# Mutating a nanobody against UPF0102 protein JGI4_01803

The target was the bacterial UPF0102 protein JGI4_01803.

Target sequence: MKENKGKLGEDIAVKFLVDKGYKILKRNYRYGHGEIDIIAMDRDVLVFVEVKMRFSDKFGAPEDSVTTAKRKQLKKIASAFLETHDVKFSECRFDFIGVMFKDRKFQINHIENAFQ

Starting nanobody, numbered sequentially rather than by an antibody scheme: QVQLVESGGSLVQPGGSLRLSCAASGRTSSLIIMGWFRQAPGKEREFVAAISVISGSTNYADSAKGRFTLSRDNTKNTVYLQMNSLKPDDTAVYYCAAVGLRSDRSGVLSFDYWGQGTQVTVSS

A model of the two together, with the target as the first chain:
């Protein structure tokens, strides 16, 4: 595959999260026909992260809202992760990271608690 | 301190192929992305393709998709741009560029390392 959907953006997002002090637990966790891009710890909070990347010469911002169907899918995948991994946490949340390539720069927008 | 050196630029006929190389030296362990830009006469420098040195994931500008392939040598700090089905519009100086690790929370990563460029000319 000469172009991997979302993986360049995911590498950028992982670097960004690690620089913020997050610990990466898993990437591209699959359940059924879906996946969660990044699973990480923000101190004692378990964080499930969706990543989108866009090249801005096409005028699209990557900060799309997550649809109701996508929310349900992600929650099922997160539940599967919790059933099969012994992870201690105080609470969970779902985050979004948008990565926009513009003017030779990768600009990162991290939205915590993007949905419940 | 990273130095990038391009090679492989040449004169070719329309429909031809070239392979460009970019060798990185110095503190290459700090690199996270390597890529190619190009600048045609009278135009601004534009993005062509990038590859993650972490995962090998690639991304291409629309003008490069389907014709150009970016790859990395696993054993060396070298990336290759295979350019096929070349058109006169591909005539440009091609620059290798790289993004390095930064201890910084700004949410912005930049291509801070640049090579000196290699000329590609596509003409009949």

The structures and binding outcomes below all came from computational prediction, and none was measured.

## 1. L109S

L109S greatly reduced predicted binding, and the starting design remained the parent sequence. The binder's Leu109, in CDR3, had rested against target Phe106 and shared a backbone hydrogen bond with it. The serine mutant could not be placed reliably on the target. Serine can make the same backbone bond in principle, so the loss of leucine's nonpolar bulk was the likelier cause.

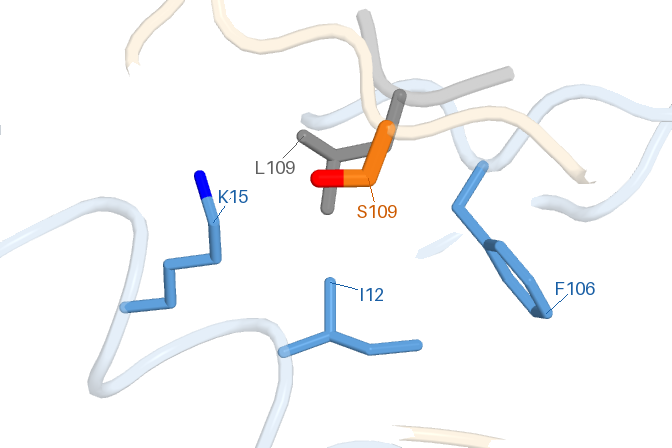
L109S near target Ile12, Lys15 and Phe106, with the old side chain in gray, the new one in orange and target residues in blue. Each close-up shows one of several predicted models, with close polar atoms joined by dashes; some don't hold up in repeat predictions, and the text doesn't count them.

## 2. S57R + V108P

Predicted binding fell sharply with S57R + V108P, and both mutations were dropped. In the parent sequence, CDR2 Ser57 lay against target Lys7 and Leu8, and CDR3 Val108 against target Lys105. The mutant had no dependable bound structure. Arginine may have been repelled by Lys7, or proline may have distorted the stretch of CDR3 that paired with the target's strand.

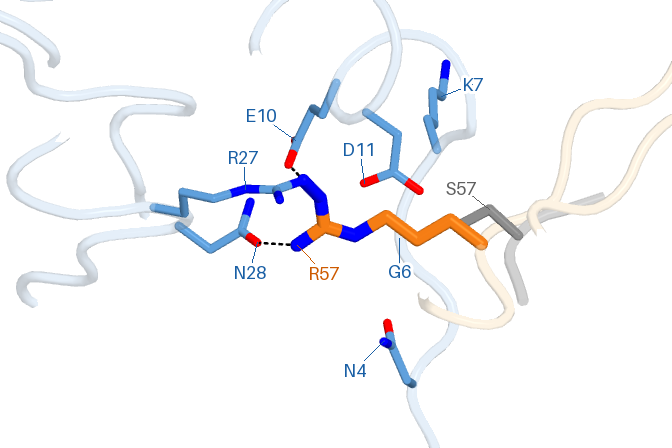
S57R with target residues including Lys7, Glu10 and Asp11.

## 3. L109W

L109W reduced predicted binding and was not kept. Where the binder's leucine had touched and hydrogen-bonded to target Phe106, tryptophan left the binding arrangement uncertain. Because tryptophan is also hydrophobic, the result suggested that size and shape mattered here too.

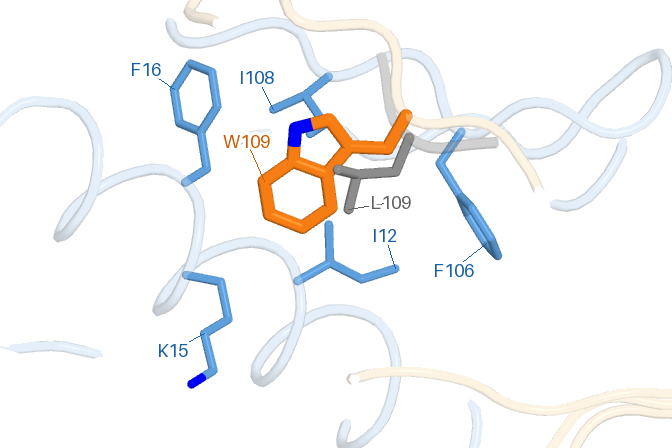
L109W among target Ile12, Lys15, Phe16, Phe106 and Ile108.

## 4. L101D

With L101D, predicted binding improved, and this mutant became the parent sequence. Leu101 in CDR3 had leaned on Lys15 of the target helix. Aspartate preserved that contact and added a salt bridge. Leucine can offer a lysine only nonpolar surface, whereas a carboxylate also pairs with its charged tip, which probably explained the gain.

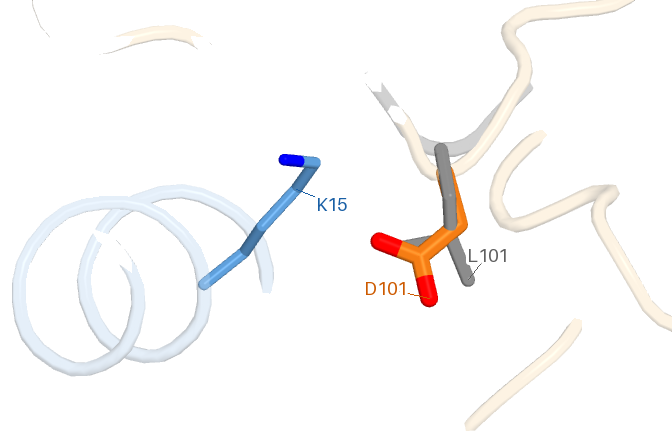
L101D beside target Lys15.

## 5. S52V + S103T + L109A

The combination S52V + S103T + L109A brought a large reduction in predicted binding and was discarded. The binder's Ser52, in CDR2, had hydrogen-bonded to target Asp11, while Ser103 in CDR3 only grazed target Asp19. Leu109 of the current parent sequence was nestled among target Ile12, Phe106 and Ile108.

No reliable complex emerged for the mutant. Valine lacks the hydroxyl needed for the Asp11 bond, and alanine would fill little of leucine's space. Either loss could have been damaging, but the three mutations were not separated.

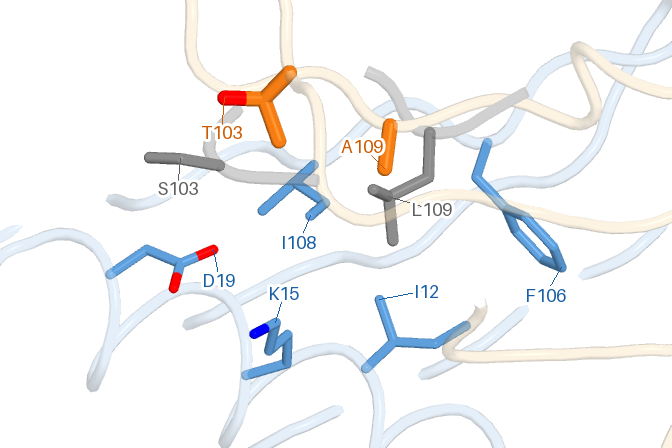
L109A and S103T with target Ile12, Lys15, Asp19, Phe106 and Ile108.

## 6. I33R + S110G

I33R + S110G reduced predicted binding severely, so the parent sequence stood. Ile33 in CDR1 had covered a hydrophobic patch formed by target Leu8, Ile12 and Phe106. Ser110 in CDR3 had merely brushed target Arg104 and Lys105. The mutant's position on the target was unresolved. Forcing a charge into the nonpolar patch seemed the more likely problem, although glycine could also have loosened CDR3.

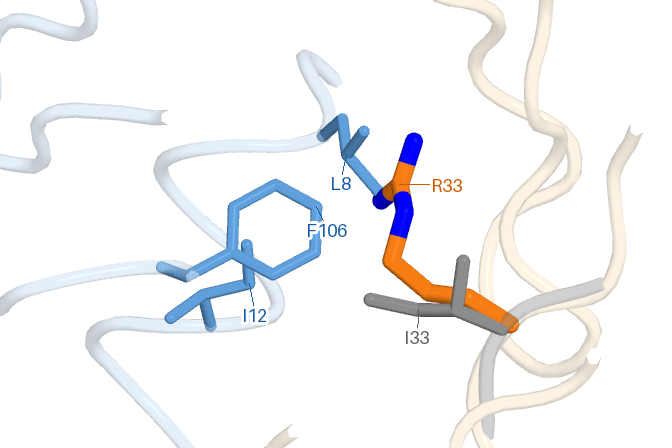
I33R, overlaid on the parent sequence's bound structure, with target Leu8, Ile12 and Phe106.

## 7. S57Y + S110Y

Predicted binding was reduced by S57Y + S110Y, and neither mutation was retained. The binder's Ser57 had touched target Lys7 and Leu8 and hydrogen-bonded to the Lys7 backbone. Tyr57 lay against target Lys2 and Lys7, without the hydrogen bond or the Leu8 contact. The binder's Tyr110 made fuller contact with target Lys105 than serine had.

Elsewhere, binder Ser103 gained a hydrogen bond to target Asp19, but binder Lys65 came close to the like-charged target Lys5. That repulsion and the losses at position 57 may have outweighed the additions.

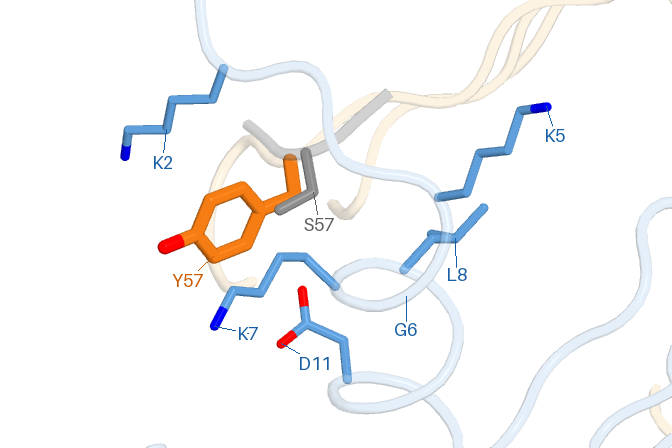
S57Y with target residues including Lys2, Lys7 and Leu8.

## 8. S103G + G107P

S103G + G107P improved predicted binding, and both CDR3 mutations entered the parent sequence. The binder's Gly103 gave up serine's marginal contact with target Asp19. Pro107 kept the backbone hydrogen bond that glycine had made with target Ile108 and also laid its ring against that residue, while binder Leu109 lost its own Ile108 contact.

Proline has no amide hydrogen, but its carbonyl can still accept a hydrogen bond. Its rigidity may have helped hold the loop in shape, though a contribution from Gly103 could not be excluded.

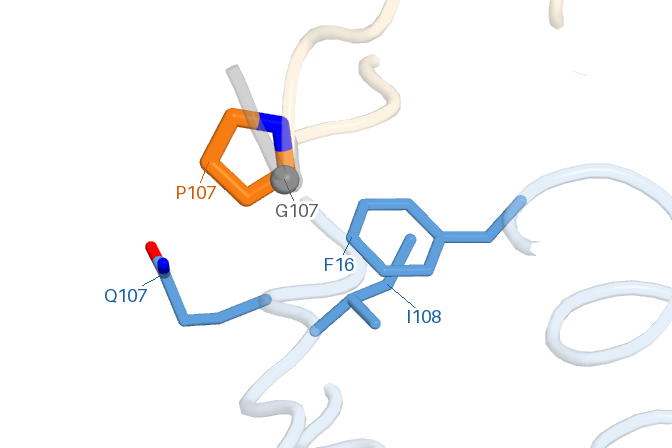
G107P next to target Phe16, Gln107 and Ile108.

## 9. V108I + S110T

V108I + S110T left predicted binding essentially unchanged and was not carried forward. The binder's Ile108 rested on target Lys105 as valine had, and Thr110 turned serine's glancing contact with that lysine into a closer one. Each mutation added a little nonpolar bulk beside a flexible side chain, apparently to no advantage.

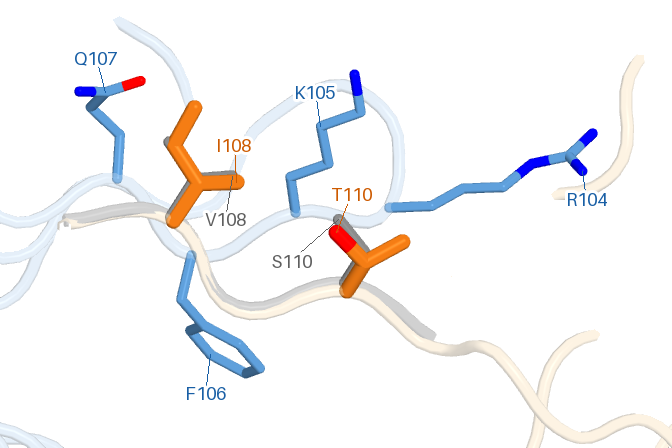
V108I and S110T along target Arg104, Lys105, Phe106 and Gln107.

## 10. N59D + F111H

A steep drop in predicted binding followed N59D + F111H, and the pair was set aside. Asn59 in CDR2 had sat against target Leu8 and Phe55. Phe111 in CDR3 had contacted target Phe101, Arg104 and Phe106, with a backbone hydrogen bond to Arg104. The mutant yielded no trustworthy bound model. Both mutations increased polarity beside hydrophobic target residues, so either might have made burial more costly.

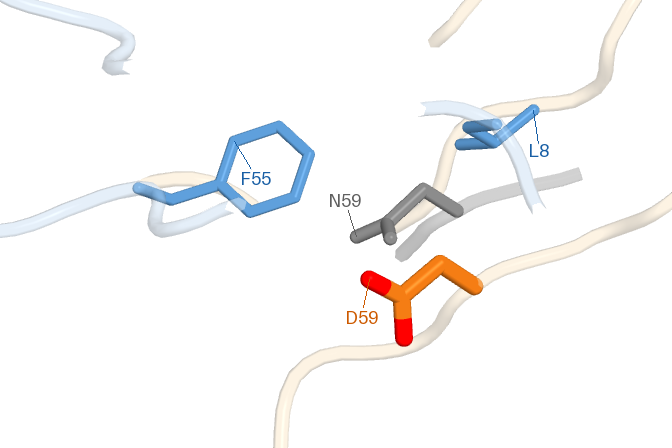
N59D beside target Leu8 and Phe55.

## 11. L109H

L109H reduced predicted binding, leaving the parent sequence as it was. The binder's histidine retained the backbone hydrogen bond with target Phe106 but lost leucine's side-chain contacts with target Ile12 and Phe106. The backbone bond alone therefore seemed insufficient. Together with the serine, tryptophan and alanine mutants, this pointed to a site suited to a medium-sized aliphatic side chain.

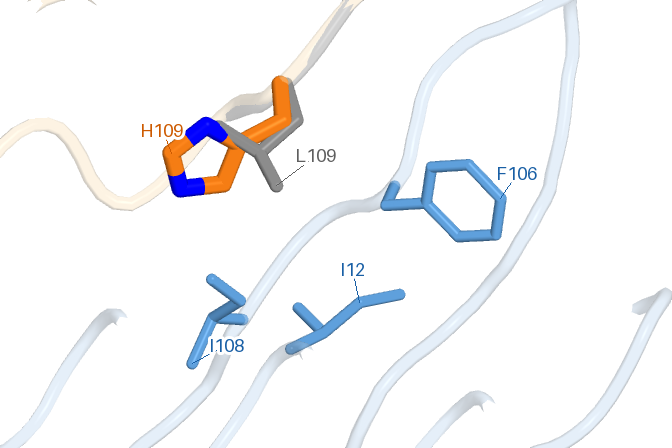
L109H with target Ile12, Phe106 and Ile108.

## 12. I32W + S52E + S110G

For I32W + S52E + S110G, predicted binding was much reduced, and all three mutations were abandoned. Ile32 in CDR1 had touched target Lys15, binder Ser52 had hydrogen-bonded to target Asp11, and binder Ser110 had only skimmed target Arg104 and Lys105.

The mutant did not settle into a credible complex. Glutamate would have replaced a hydrogen-bond donor with a negative charge facing Asp11, a plausible source of repulsion. Tryptophan's bulk or glycine's flexibility may also have contributed.

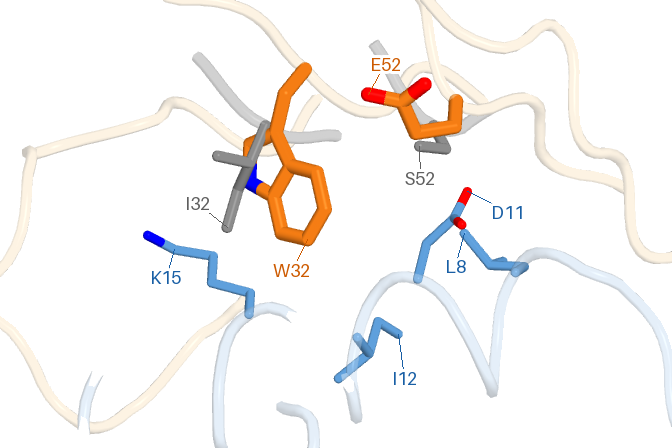
I32W and S52E near target Leu8, Asp11, Ile12 and Lys15.

## 13. I32F

Predicted binding stayed about level with I32F, and the parent sequence kept isoleucine. The binder's phenylalanine spread along the target helix, reaching Asp11 and Ile12 in addition to Lys15. There was evidently room for an aromatic ring, but the contacts did not explain why wider coverage brought no gain.

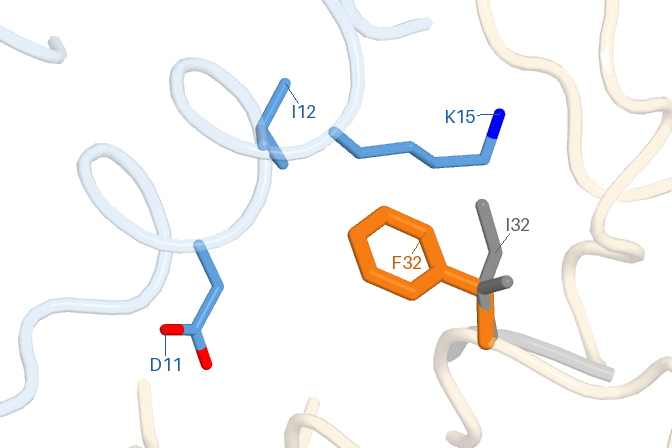
I32F alongside target Asp11, Ile12 and Lys15.

## 14. V108I

On its own, V108I made no appreciable difference to predicted binding and was not adopted. The binder's isoleucine met target Lys105 just as valine did, and its extra carbon found no new partner. Both side chains are branched at the beta carbon and suit an extended backbone, which may have made them interchangeable.

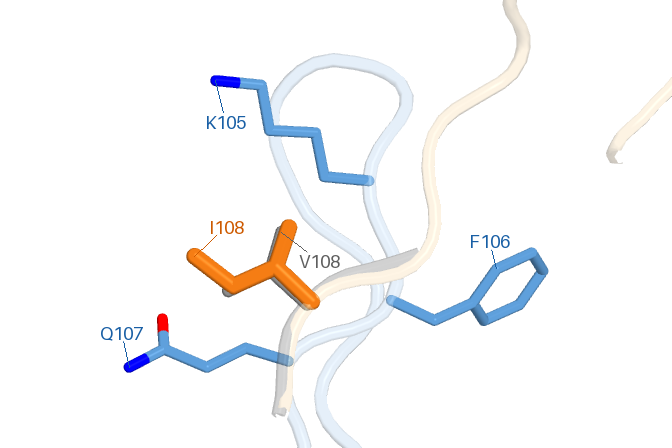
V108I with target Lys105, Phe106 and Gln107.

## 15. T58R + S106Y

T58R + S106Y reduced predicted binding and was not taken further. In CDR2, position 58 exchanged a faint contact with target Asn4 for a faint one with target Glu3. In CDR3, Ser106 had only just reached target Phe16 and Ile108. Tyrosine pressed against both and against target Asp19, to which it also hydrogen-bonded.

Meanwhile, the binder's Arg105 lost its hydrogen bond to the Asp19 backbone. Tyrosine may have shifted the loop, but the contacts gave no clear account of the decline.

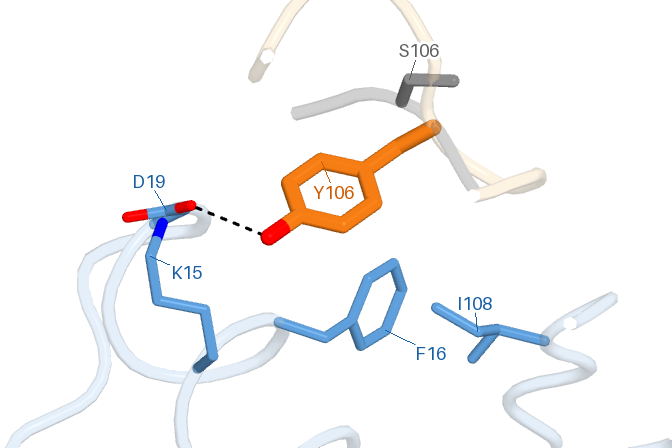
S106Y among target Lys15, Phe16, Asp19 and Ile108.

## 16. N59W + D101K + F111I

Predicted binding was heavily reduced by N59W + D101K + F111I, and the parent sequence was retained. The binder's Trp59 added target Lys5 and Met53 to asparagine's contacts with Leu8 and Phe55, while framework Phe47 lost touch with target Phe55. Binder Arg105 picked up a contact with target Lys20.

The binder's Lys101 had no stable partner, forfeiting the salt bridge to target Lys15. Its Ile111 still touched target Arg104 but lost the backbone hydrogen bond and the contacts with target Phe101 and Phe106. The charge reversal and the missing aromatic contacts were both plausible causes.

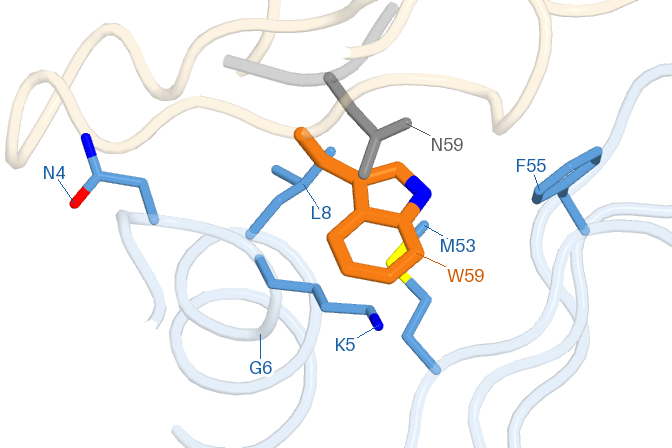
N59W with target residues including Lys5, Leu8, Met53 and Phe55.

## 17. S55A + R105L

S55A + R105L had little effect on predicted binding and was not kept. Ala55 in CDR2 lost serine's hydrogen bond to target Asp11 and scarcely reached that residue. Leu105 in CDR3 stayed against target Asp19 but lacked arginine's bond to its backbone. Binder Ser52 and Leu109 gained packing contacts with target Asp11 and Ile108, respectively. Either the lost bonds mattered little or the new packing offset them.

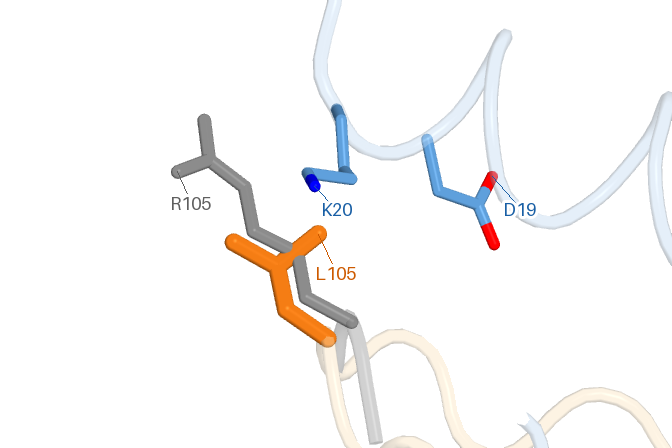
R105L beside target Asp19 and Lys20.

## 18. I32F + S55T + G100I

I32F + S55T + G100I improved predicted binding and became the parent sequence. The binder's Phe32 again extended beyond target Lys15 to Asp11 and Ile12. Thr55 kept serine's hydrogen bond to target Asp11 and added packing against it. Position 100 in CDR3 had no lasting target contact as either glycine or isoleucine. Elsewhere, binder Ser52 drew against target Asp11, and Leu109 regained its contact with target Ile108.

Since I32F alone had been neutral, the gain probably required at least one of the other mutations. Threonine may have fitted more snugly, or isoleucine may have steadied CDR3, but neither was tested alone.

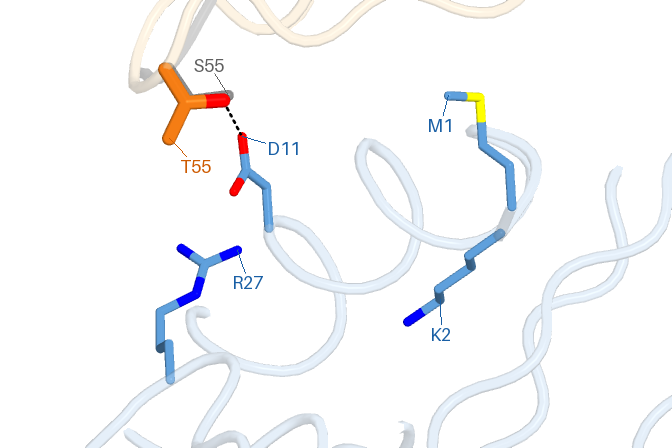
S55T with target Met1, Lys2, Asp11 and Arg27.

## What this target wants from a binder

Mutant 18 was the best design overall, carrying I32F, S55T, G100I, L101D, S103G and G107P. Its interface was modelled with confidence, and its predicted binding was greatly improved over the start.

Final sequence: QVQLVESGGSLVQPGGSLRLSCAASGRTSSLFIMGWFRQAPGKEREFVAAISVITGSTNYADSAKGRFTLSRDNTKNTVYLQMNSLKPDDTAVYYCAAVIDRGDRSPVLSFDYWGQGTQVTVSS

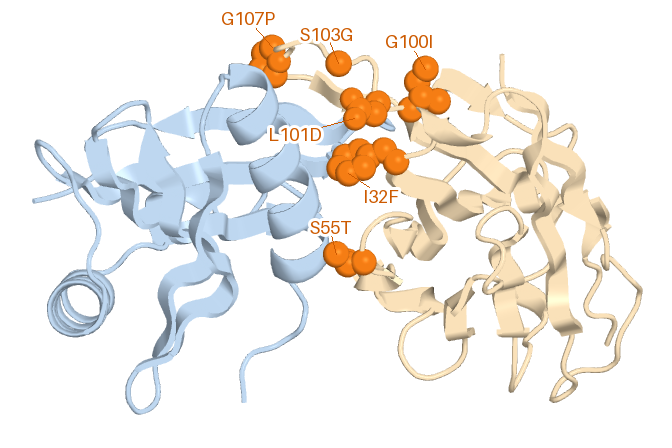
The final complex, with the target in pale blue, the binder in pale orange and side chains that differ from the start as orange spheres.

The predictions favored a hydrophobic core of binder Ile33, Leu109 and Phe111 over target Leu8, Ile12, Phe101 and Phe106. The evidence was firmest for leucine at 109, where smaller, larger and more polar replacements all fared worse. Binder Phe47 and a neutral Asn59 covered target Phe55. Backbone hydrogen bonds from binder positions 107, 109 and 111 tied CDR3 to target Ile108, Phe106 and Arg104, with proline well accommodated at 107.

Along the target helix, the predictions favored aspartate at binder position 101, opposite Lys15, the only improvement traced to a single mutation. Small hydroxyl side chains at binder positions 52 and 55 suited target Asp11, although the bond from 55 appeared dispensable. Binder positions 32, 105, 108 and 110 tolerated some substitution.

The predictions disfavored mutants with a charge at binder position 33 or 59, a positive charge at 101, bulk at 57, proline at 108, glycine at 110, or loss of Ser52 or Phe111. These changes all came in combinations, so their individual costs remained uncertain. Added contact did not by itself improve predicted binding, and the favored designs matched the target's local chemistry while keeping the hydrophobic core and backbone pairing intact.